# Refining a minibinder against adenylyl-sulfate kinase

A tryptophan sits in a helix of bacterial adenylyl-sulfate kinase, its broad ring sharing a patch of surface with prolines, serines, an isoleucine and several charged side chains. That patch was the site for a 74-residue minibinder, which a script edited step by step. Every structure and binding effect described here was computed, and none was measured.

Target sequence: MLIIFGGLPGTGKTTIARELARQLGAIYVRIDSIEQAIRDSGTVNQPLNDTGYRVAYAIAEDNLRLGRTVISDSVNPIQLSRDAWIDVAHRAQVRAAEVEVICSDPQQHRQRVETRSADINGLRLPTWEEVISREYEPWGRKHIVIDTTGRSVAESVEEIRESLPK

Starting binder: PSEEAVERFRREVLDLGGSRKLAMVLARQFRIIGNREIFLNNVRFYLDEGLGDEPEEVRERVARLAARYAERLR

Predicted starting complex, target first:
């Protein structure tokens, strides 16, 4: 199946997505990793736009067709990318689940944004202003919503596992 | 709350002189926060610290608007 993550930076999305991938033995596809590798190559001197997502879609589809569960980890801020992920699942003829991660306490969210360090060498982390000012469309479909305020990673992952389609 | 109510709230923030950023952020709060007191605390946070360029009079109008919409929450 395809498990599609979305959420603003600093919500705890990557931590939850990685732990879920570990527990399921799933293929983990992180757009930040793809984009940073492209930038580090030195072959692109312009904005990547949706290039990282396009690479991720292709990798995900190949692995889904091999019968593997895939987890995609990105901000996923707009309907265009969310619909494209659903199309990946449709082309691979697998089920999809959409998981939005939020942090409903803005003080905790700001603290996480301002105090975390990059886990990818060279990755620039956004400022608090960039995070809260980012265009982020409401989800247009029913989906799993995980609020990391007052919840451990283990609790969040268990809730996701209980909510996944069978 | 319904998406219609969220969009109306967003538009009213703009009509009172709130920035596009403030309107977007506060509408997101109204959409996701189901608790009245938490919603109002979060609104105050953003008015005071997150997006603090609005004039004081606009902030007060927006705060009163948020209090009206909070009556729809628990």
């Amino acid at each position: 199946m395809l498990i599609i993550f979305g959420g603003l930076p600093g919500t705890g999305k990557t931590t939850i997505a990685r732990e879920l991938a570990r527990q399921l033995g799933a293929i983990y596809v992180r757009i930040d990793s793809i984009e940073q590798a492209i930038r580090d190559s030195g072959t692109v001197n312009q904005p990547l736009n949706d290039t990282g997502y396009r690479v991720a879609y292709a990798i995900a589809e190949d692995n889904l067709r091999l019968g593997r569960t895939v987890i995609s980890d990105s901000v996923n801020p707009i309907q265009l990318s969310r619909d494209a992920w659903i199309d990946v699942a449709h082309r691979a003829q697998v089920r999809a689940a959409e998981v939005e991660v939020i942090c409903s306490d803005p003080q905790q969210h700001r603290q996480r944004v301002e105090t975390r360090s990059a886990d990818i060498n060279g990755l620039r982390l956004p400022t608090w202003e960039e995070v809260i000012s980012r265009e982020y469309e409401p989800w247009g479909r029913k989906h799993i919503v995980i609020d990391t305020t007052g919840r451990s990673v283990a609790e969040s992952v268990e809730e996701i596992r209980e909510s996944l389609p069978k | 709350p319904s998406e219609e109510a969220v969009e109306r709230f967003r538009r009213e923030v703009l009509d009172l002189g709130g920035s596009r950023k403030l309107a977007m952020v506060l509408a997101r709060q109204f959409r996701i926060i189901g608790n009245r007191e938490i919603f109002l605390n979060n609104v105050r946070f953003y008015l005071d610290e997150g997006l603090g360029d609005e004039p004081e009079e606009v902030r007060e109008r927006v705060a009163r608007l948020a209090a009206r919409y909070a009556e729809r929450l628990r």

Each step made its replacements in the best binder so far, called the parent.

## Step 1: N42R+G52S

The binder's N42, in helix 3, hydrogen-bonded to the backbone of target S104 and rested against P106. Loop residue G52 had no lasting contact.

The N42R+G52S variant was predicted to bind much less strongly than the parent. It had no reliable pose. Arginine may have been too long to reproduce asparagine's hydrogen bond, though G52S could have contributed.

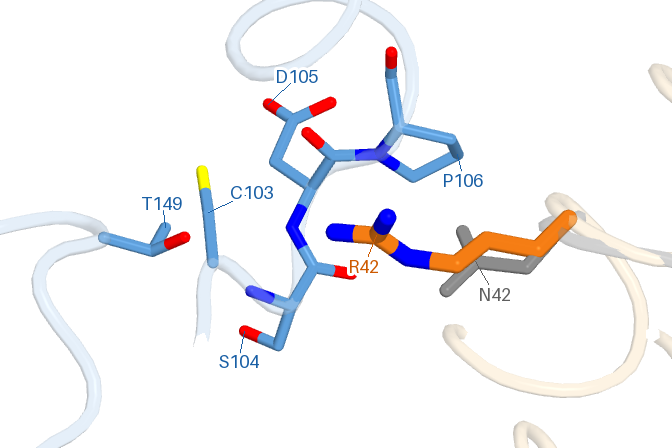
N42R laid onto the parent's pose near target C103, S104, D105, P106 and T149, with the old side chain gray, the new one orange and target residues blue. In every panel, a dashed line is a polar contact in that particular model; some don't hold up in repeat predictions, and the text doesn't count them.

## Step 2: I33Q+F45L

Binder loop residue I33 touched target S104, while F45 in helix 3 lay against target P106, Q107 and W128.

Relative to the parent, I33Q+F45L made a far poorer predicted binder. Its placement was uncertain. Leucine perhaps could not cover the surface that a flat ring did, but its effect was not separated from that of I33Q.

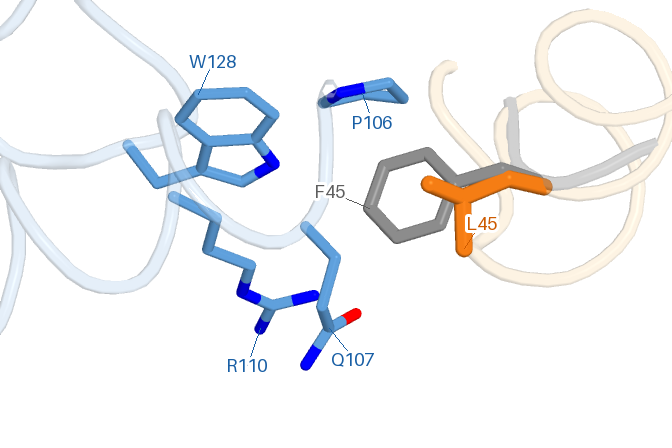
F45L overlaid on the parent's pose, with target P106, Q107, R110 and W128.

## Step 3: I33L+F45S

The same binder positions changed again: I33 beside target S104, and F45 against target P106, Q107 and W128.

After I33L+F45S, the binder showed a large loss in predicted affinity. No dependable pose emerged. Serine removed nearly all the nonpolar surface at position 45, a plausible cause.

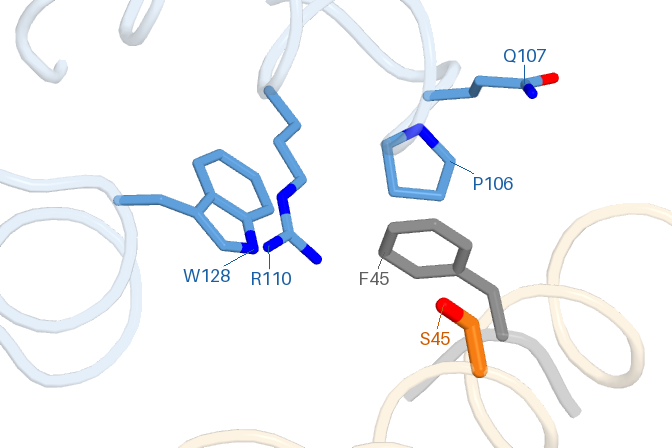
F45S beside target P106, Q107, R110 and W128.

## Step 4: N42T+F45S

Both replacements fell in helix 3, where N42 bonded to the target's S104 backbone and shared P106 with F45.

This variant was expected to bind far more weakly, so the starting design remained the parent. It could not be placed reliably, perhaps because it gave up both the amide and the ring around P106.

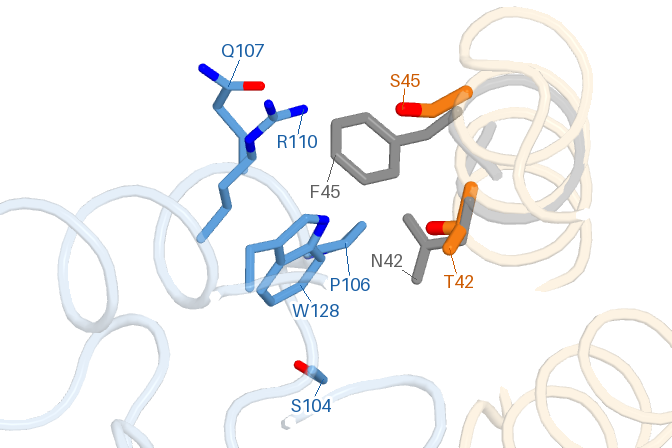
N42T+F45S laid onto the parent's pose near target S104, P106, Q107, R110 and W128.

## Step 5: M24I+Y46F

M24, in the binder's helix 2, touched target S133. Y46, in helix 3, sat against target P106, W128 and I132.

M24I+Y46F made a better predicted binder, which became the parent. F46 kept the tyrosine's partners, while I24 only grazed I132 and S133. Elsewhere, binder E3 met target P138, and binder R28 reached target L8 and hydrogen-bonded to the R134 backbone. Dropping a hydroxyl may have suited the nonpolar patch, although neither replacement was tested alone.

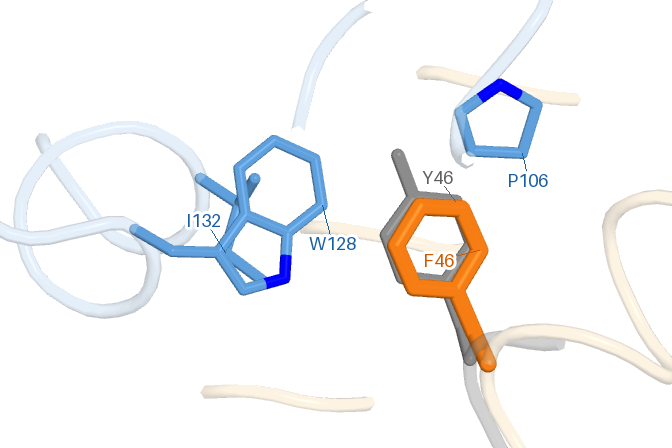
Y46F among target P106, W128 and I132.

## Step 6: V25A+F45Y

V25 in helix 2 leaned on target I132, and binder F45 now touched target P106 and Q107.

After V25A+F45Y, computed affinity rose, and both replacements were carried forward. A25 hardly reached I132, while Y45 held the same partners as F45. Binder I24 settled against target S133, and the G50 backbone hydrogen-bonded to target W128. Binder E49 traded its salt bridge with target R110 for a backbone hydrogen bond. A smaller side chain at 25 may have let the helices sit differently.

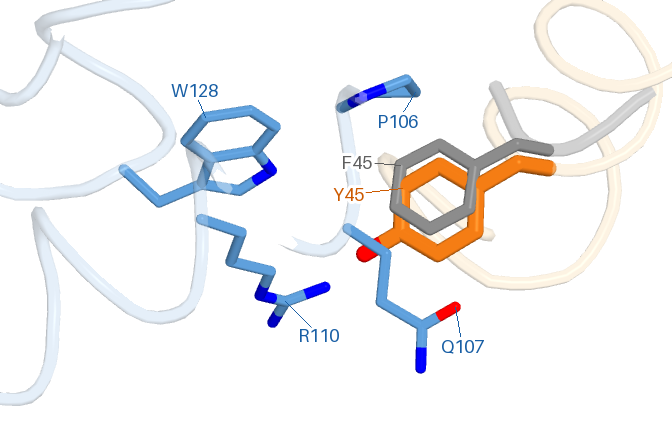
F45Y with target P106, Q107, R110 and W128.

## Step 7: I24E+G50N

The binder's I24 rested on target S133, and its loop residue G50 made the backbone bond to target W128.

The I24E+G50N variant was modelled as binding much less strongly. With no trustworthy pose, the cause was open. Charge at 24 may have been costly to shield from water, or the loop may have needed glycine's flexibility.

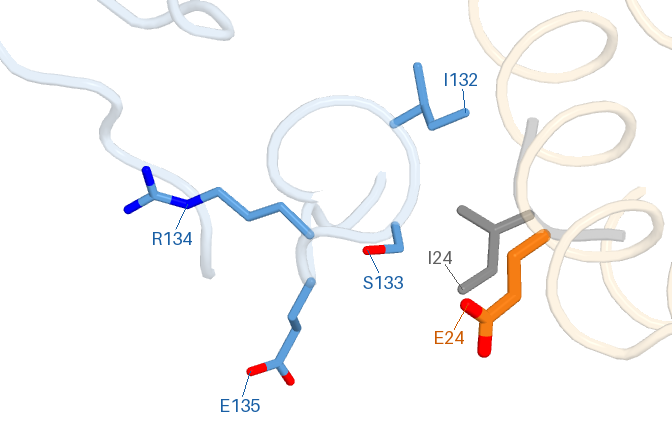
I24E near target I132, S133, R134 and E135.

## Step 8: R20N+K21H

In helix 2, R20 only brushed target S133. Its neighbor K21 touched that serine and formed a salt bridge with target E129.

Compared with the parent, R20N+K21H gave a poorer predicted binder. N20 made no stable contact, and H21 kept S133 but lost the bridge. That loss was a likely reason, since histidine is shorter than lysine and mostly uncharged.

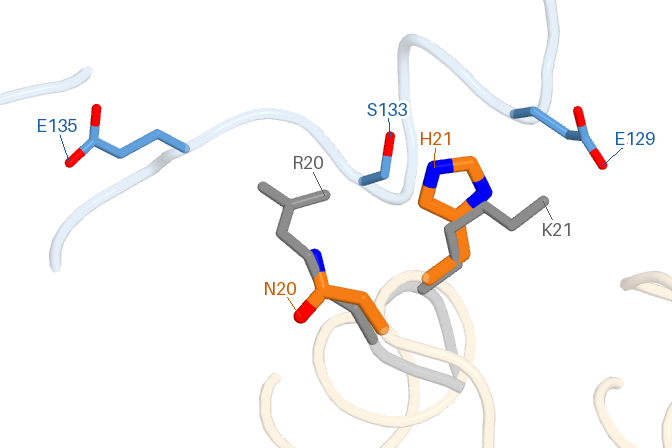
R20N+K21H beside target E129, S133 and E135.

## Step 9: E3K+Y45D

E3, in helix 1, touched target P138, while the binder's Y45 ring covered target P106 and Q107.

After E3K+Y45D, expected affinity fell steeply. The binding pose was unresolved. A short, charged aspartate seemed a poor substitute for a ring against proline, though the charge reversal at 3 might also have mattered.

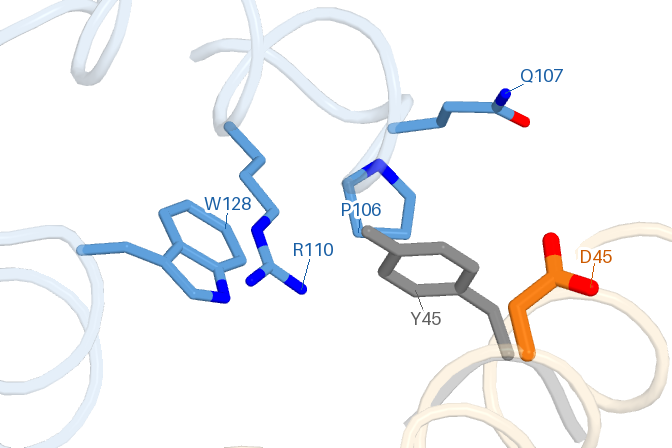
Y45D overlaid on the parent's pose, with target P106, Q107, R110 and W128.

## Step 10: Y45F+E49A

Binder Y45 lay against target P106 and Q107. One helical turn along, the E49 backbone bonded to target R110.

The Y45F+E49A variant was predicted to bind about as strongly, and the parent was retained. F45 touched P106, Q107, R110 and W128, and A49 met W128, but the backbone bonds from binder positions 49 and 50 disappeared. Added packing may have offset the lost hydrogen bonds.

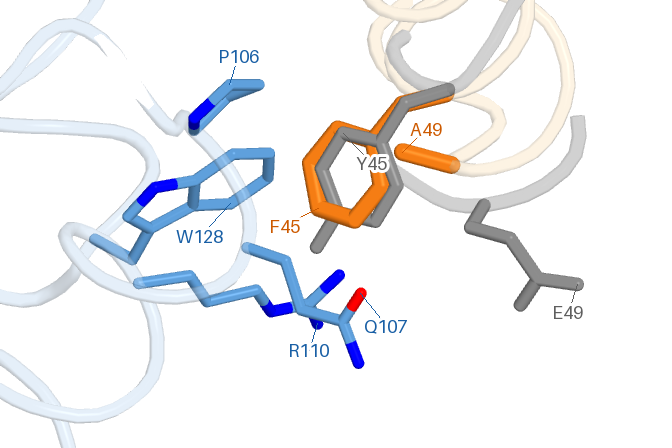
Y45F+E49A with target P106, Q107, R110 and W128.

## Step 11: E3Y+N42A

The binder's E3 contacted target P138, and its N42 touched target P106 while bonding to the S104 backbone.

Relative to the parent, E3Y+N42A made a much poorer binder in the prediction. Y3 and A42 still touched their prolines, but the S104 bond was gone, as were the backbone bonds from binder E49 and G50. A new salt bridge joined binder R31 to target E100. The result suggested that packing at 42 could not replace the amide's hydrogen bond, although E3Y was not ruled out.

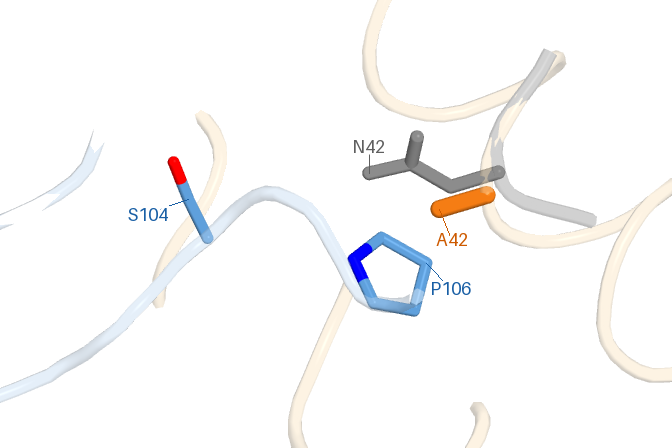
N42A beside target S104 and P106.

## Step 12: R20S+I24D

Both helix 2 residues faced target S133, R20 glancingly and I24 more closely.

After R20S+I24D, the binder showed a large drop in modelled affinity. It lacked a convincing pose. As in step 7, an acid at 24 may have been unwelcome, possibly because target E135 lay nearby.

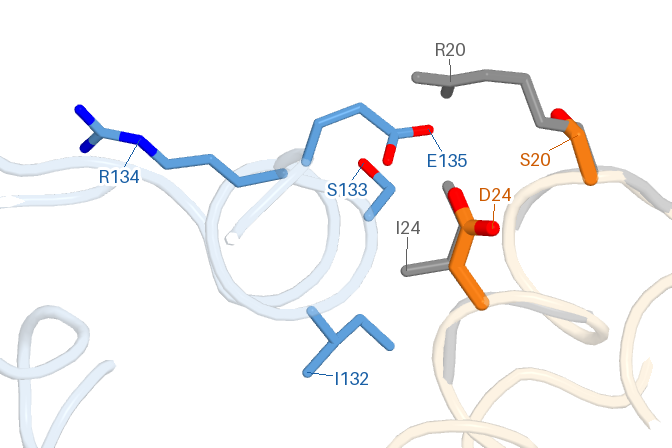
R20S+I24D laid onto the parent's pose near target I132, S133, R134 and E135.

## Step 13: K21H+G50W

Binder K21 paired with target E129 and touched S133, while the G50 backbone bonded to target W128.

The K21H+G50W variant was expected to bind far less strongly. Its position on the target was unclear. K21H had been part of a milder loss in step 8, hinting that a bulky residue in place of the loop glycine did further harm.

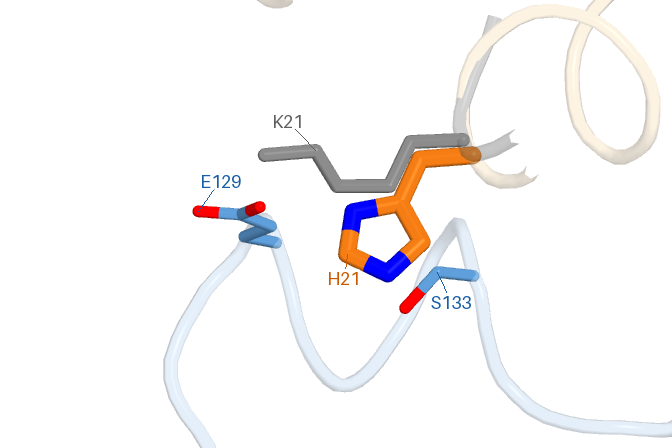
K21H near target E129 and S133.

## Step 14: R20E+R31L

Toward opposite ends of helix 2, R20 skimmed target S133 and R31 lay against target P138.

R20E+R31L produced a far poorer predicted binder than the parent. E20 had no persistent contact and L31 still touched P138, but the binder shifted and lost the backbone bonds from its E49 and G50. The local contacts did not explain that shift.

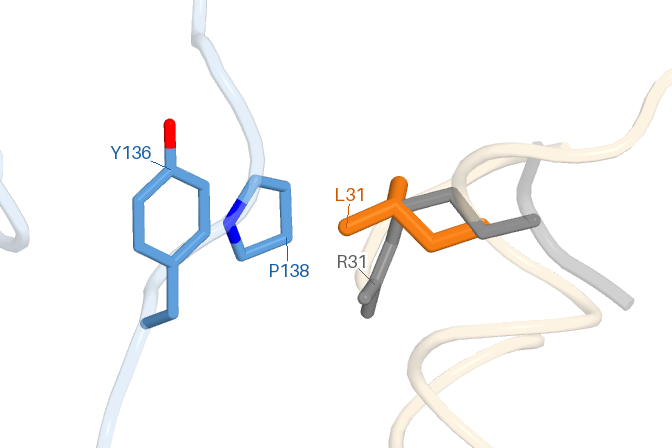
R31L beside target Y136 and P138.

## Step 15: Y45A+F46P

These neighboring helix 3 rings shared target P106, with Y45 also touching Q107 and F46 reaching W128 and I132.

After Y45A+F46P, predicted affinity was far below the parent's. No credible pose was found. Removing both rings likely stripped away central packing, and proline, which lacks a backbone NH, may have disrupted the helix.

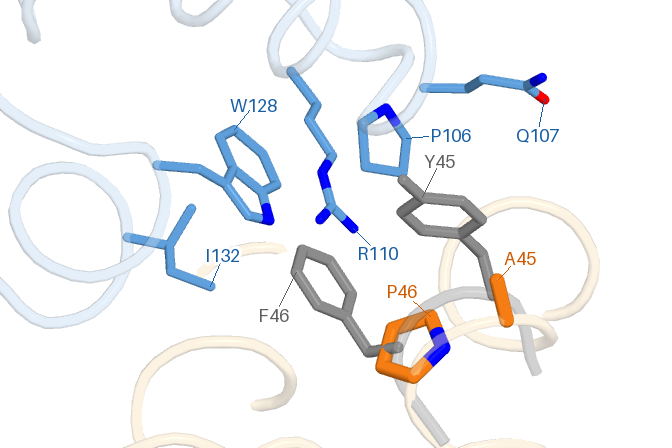
Y45A+F46P overlaid on the parent's pose, with target P106, Q107, R110, W128 and I132.

## Step 16: I33V

I33, in the loop after the binder's helix 2, rested against target S104. Valine shortened it by one carbon.

The I33V variant was predicted to bind more strongly, and it was kept. V33 scarcely touched S104, but binder Q29 gained a hydrogen bond to that serine's backbone. This lone replacement earned the credit, perhaps by making room for Q29 to approach.

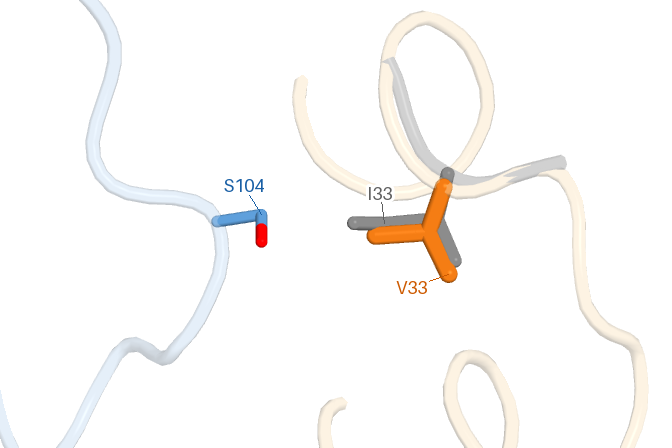
I33V next to target S104.

## The resulting binder

The best design carried M24I+V25A+I33V+F45Y+Y46F and was predicted to bind far better than the starting design.

Final sequence: PSEEAVERFRREVLDLGGSRKLAIALARQFRIVGNREIFLNNVRYFLDEGLGDEPEEVRERVARLAARYAERLR

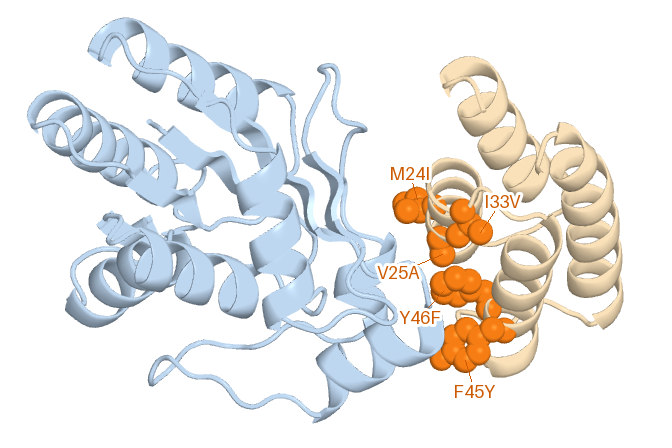
The whole final complex, with the target pale blue, the binder pale orange and side chains that differ from the start as orange spheres.

## What this target wants

The predictions favored aromatic rings on helix 3: phenylalanine at binder position 46 against target P106, W128 and I132, and tyrosine or phenylalanine at 45 against P106 and Q107. They also favored hydrogen bonds to the target's backbone, from binder N42 and Q29 to S104, and from binder R28 to I132 and R134.

Around that center, the preferred binder had lysine at 21 to pair with target E129, nonpolar isoleucine at 24, compact alanine at 25 and valine at 33, and glycine at 50.

Because most replacements came in pairs, the warnings are inferences. The predictions argued against nonaromatic residues at 45, proline at 46, acids at 24, replacing K21, N42 or G50, and removing R20 and R31 together.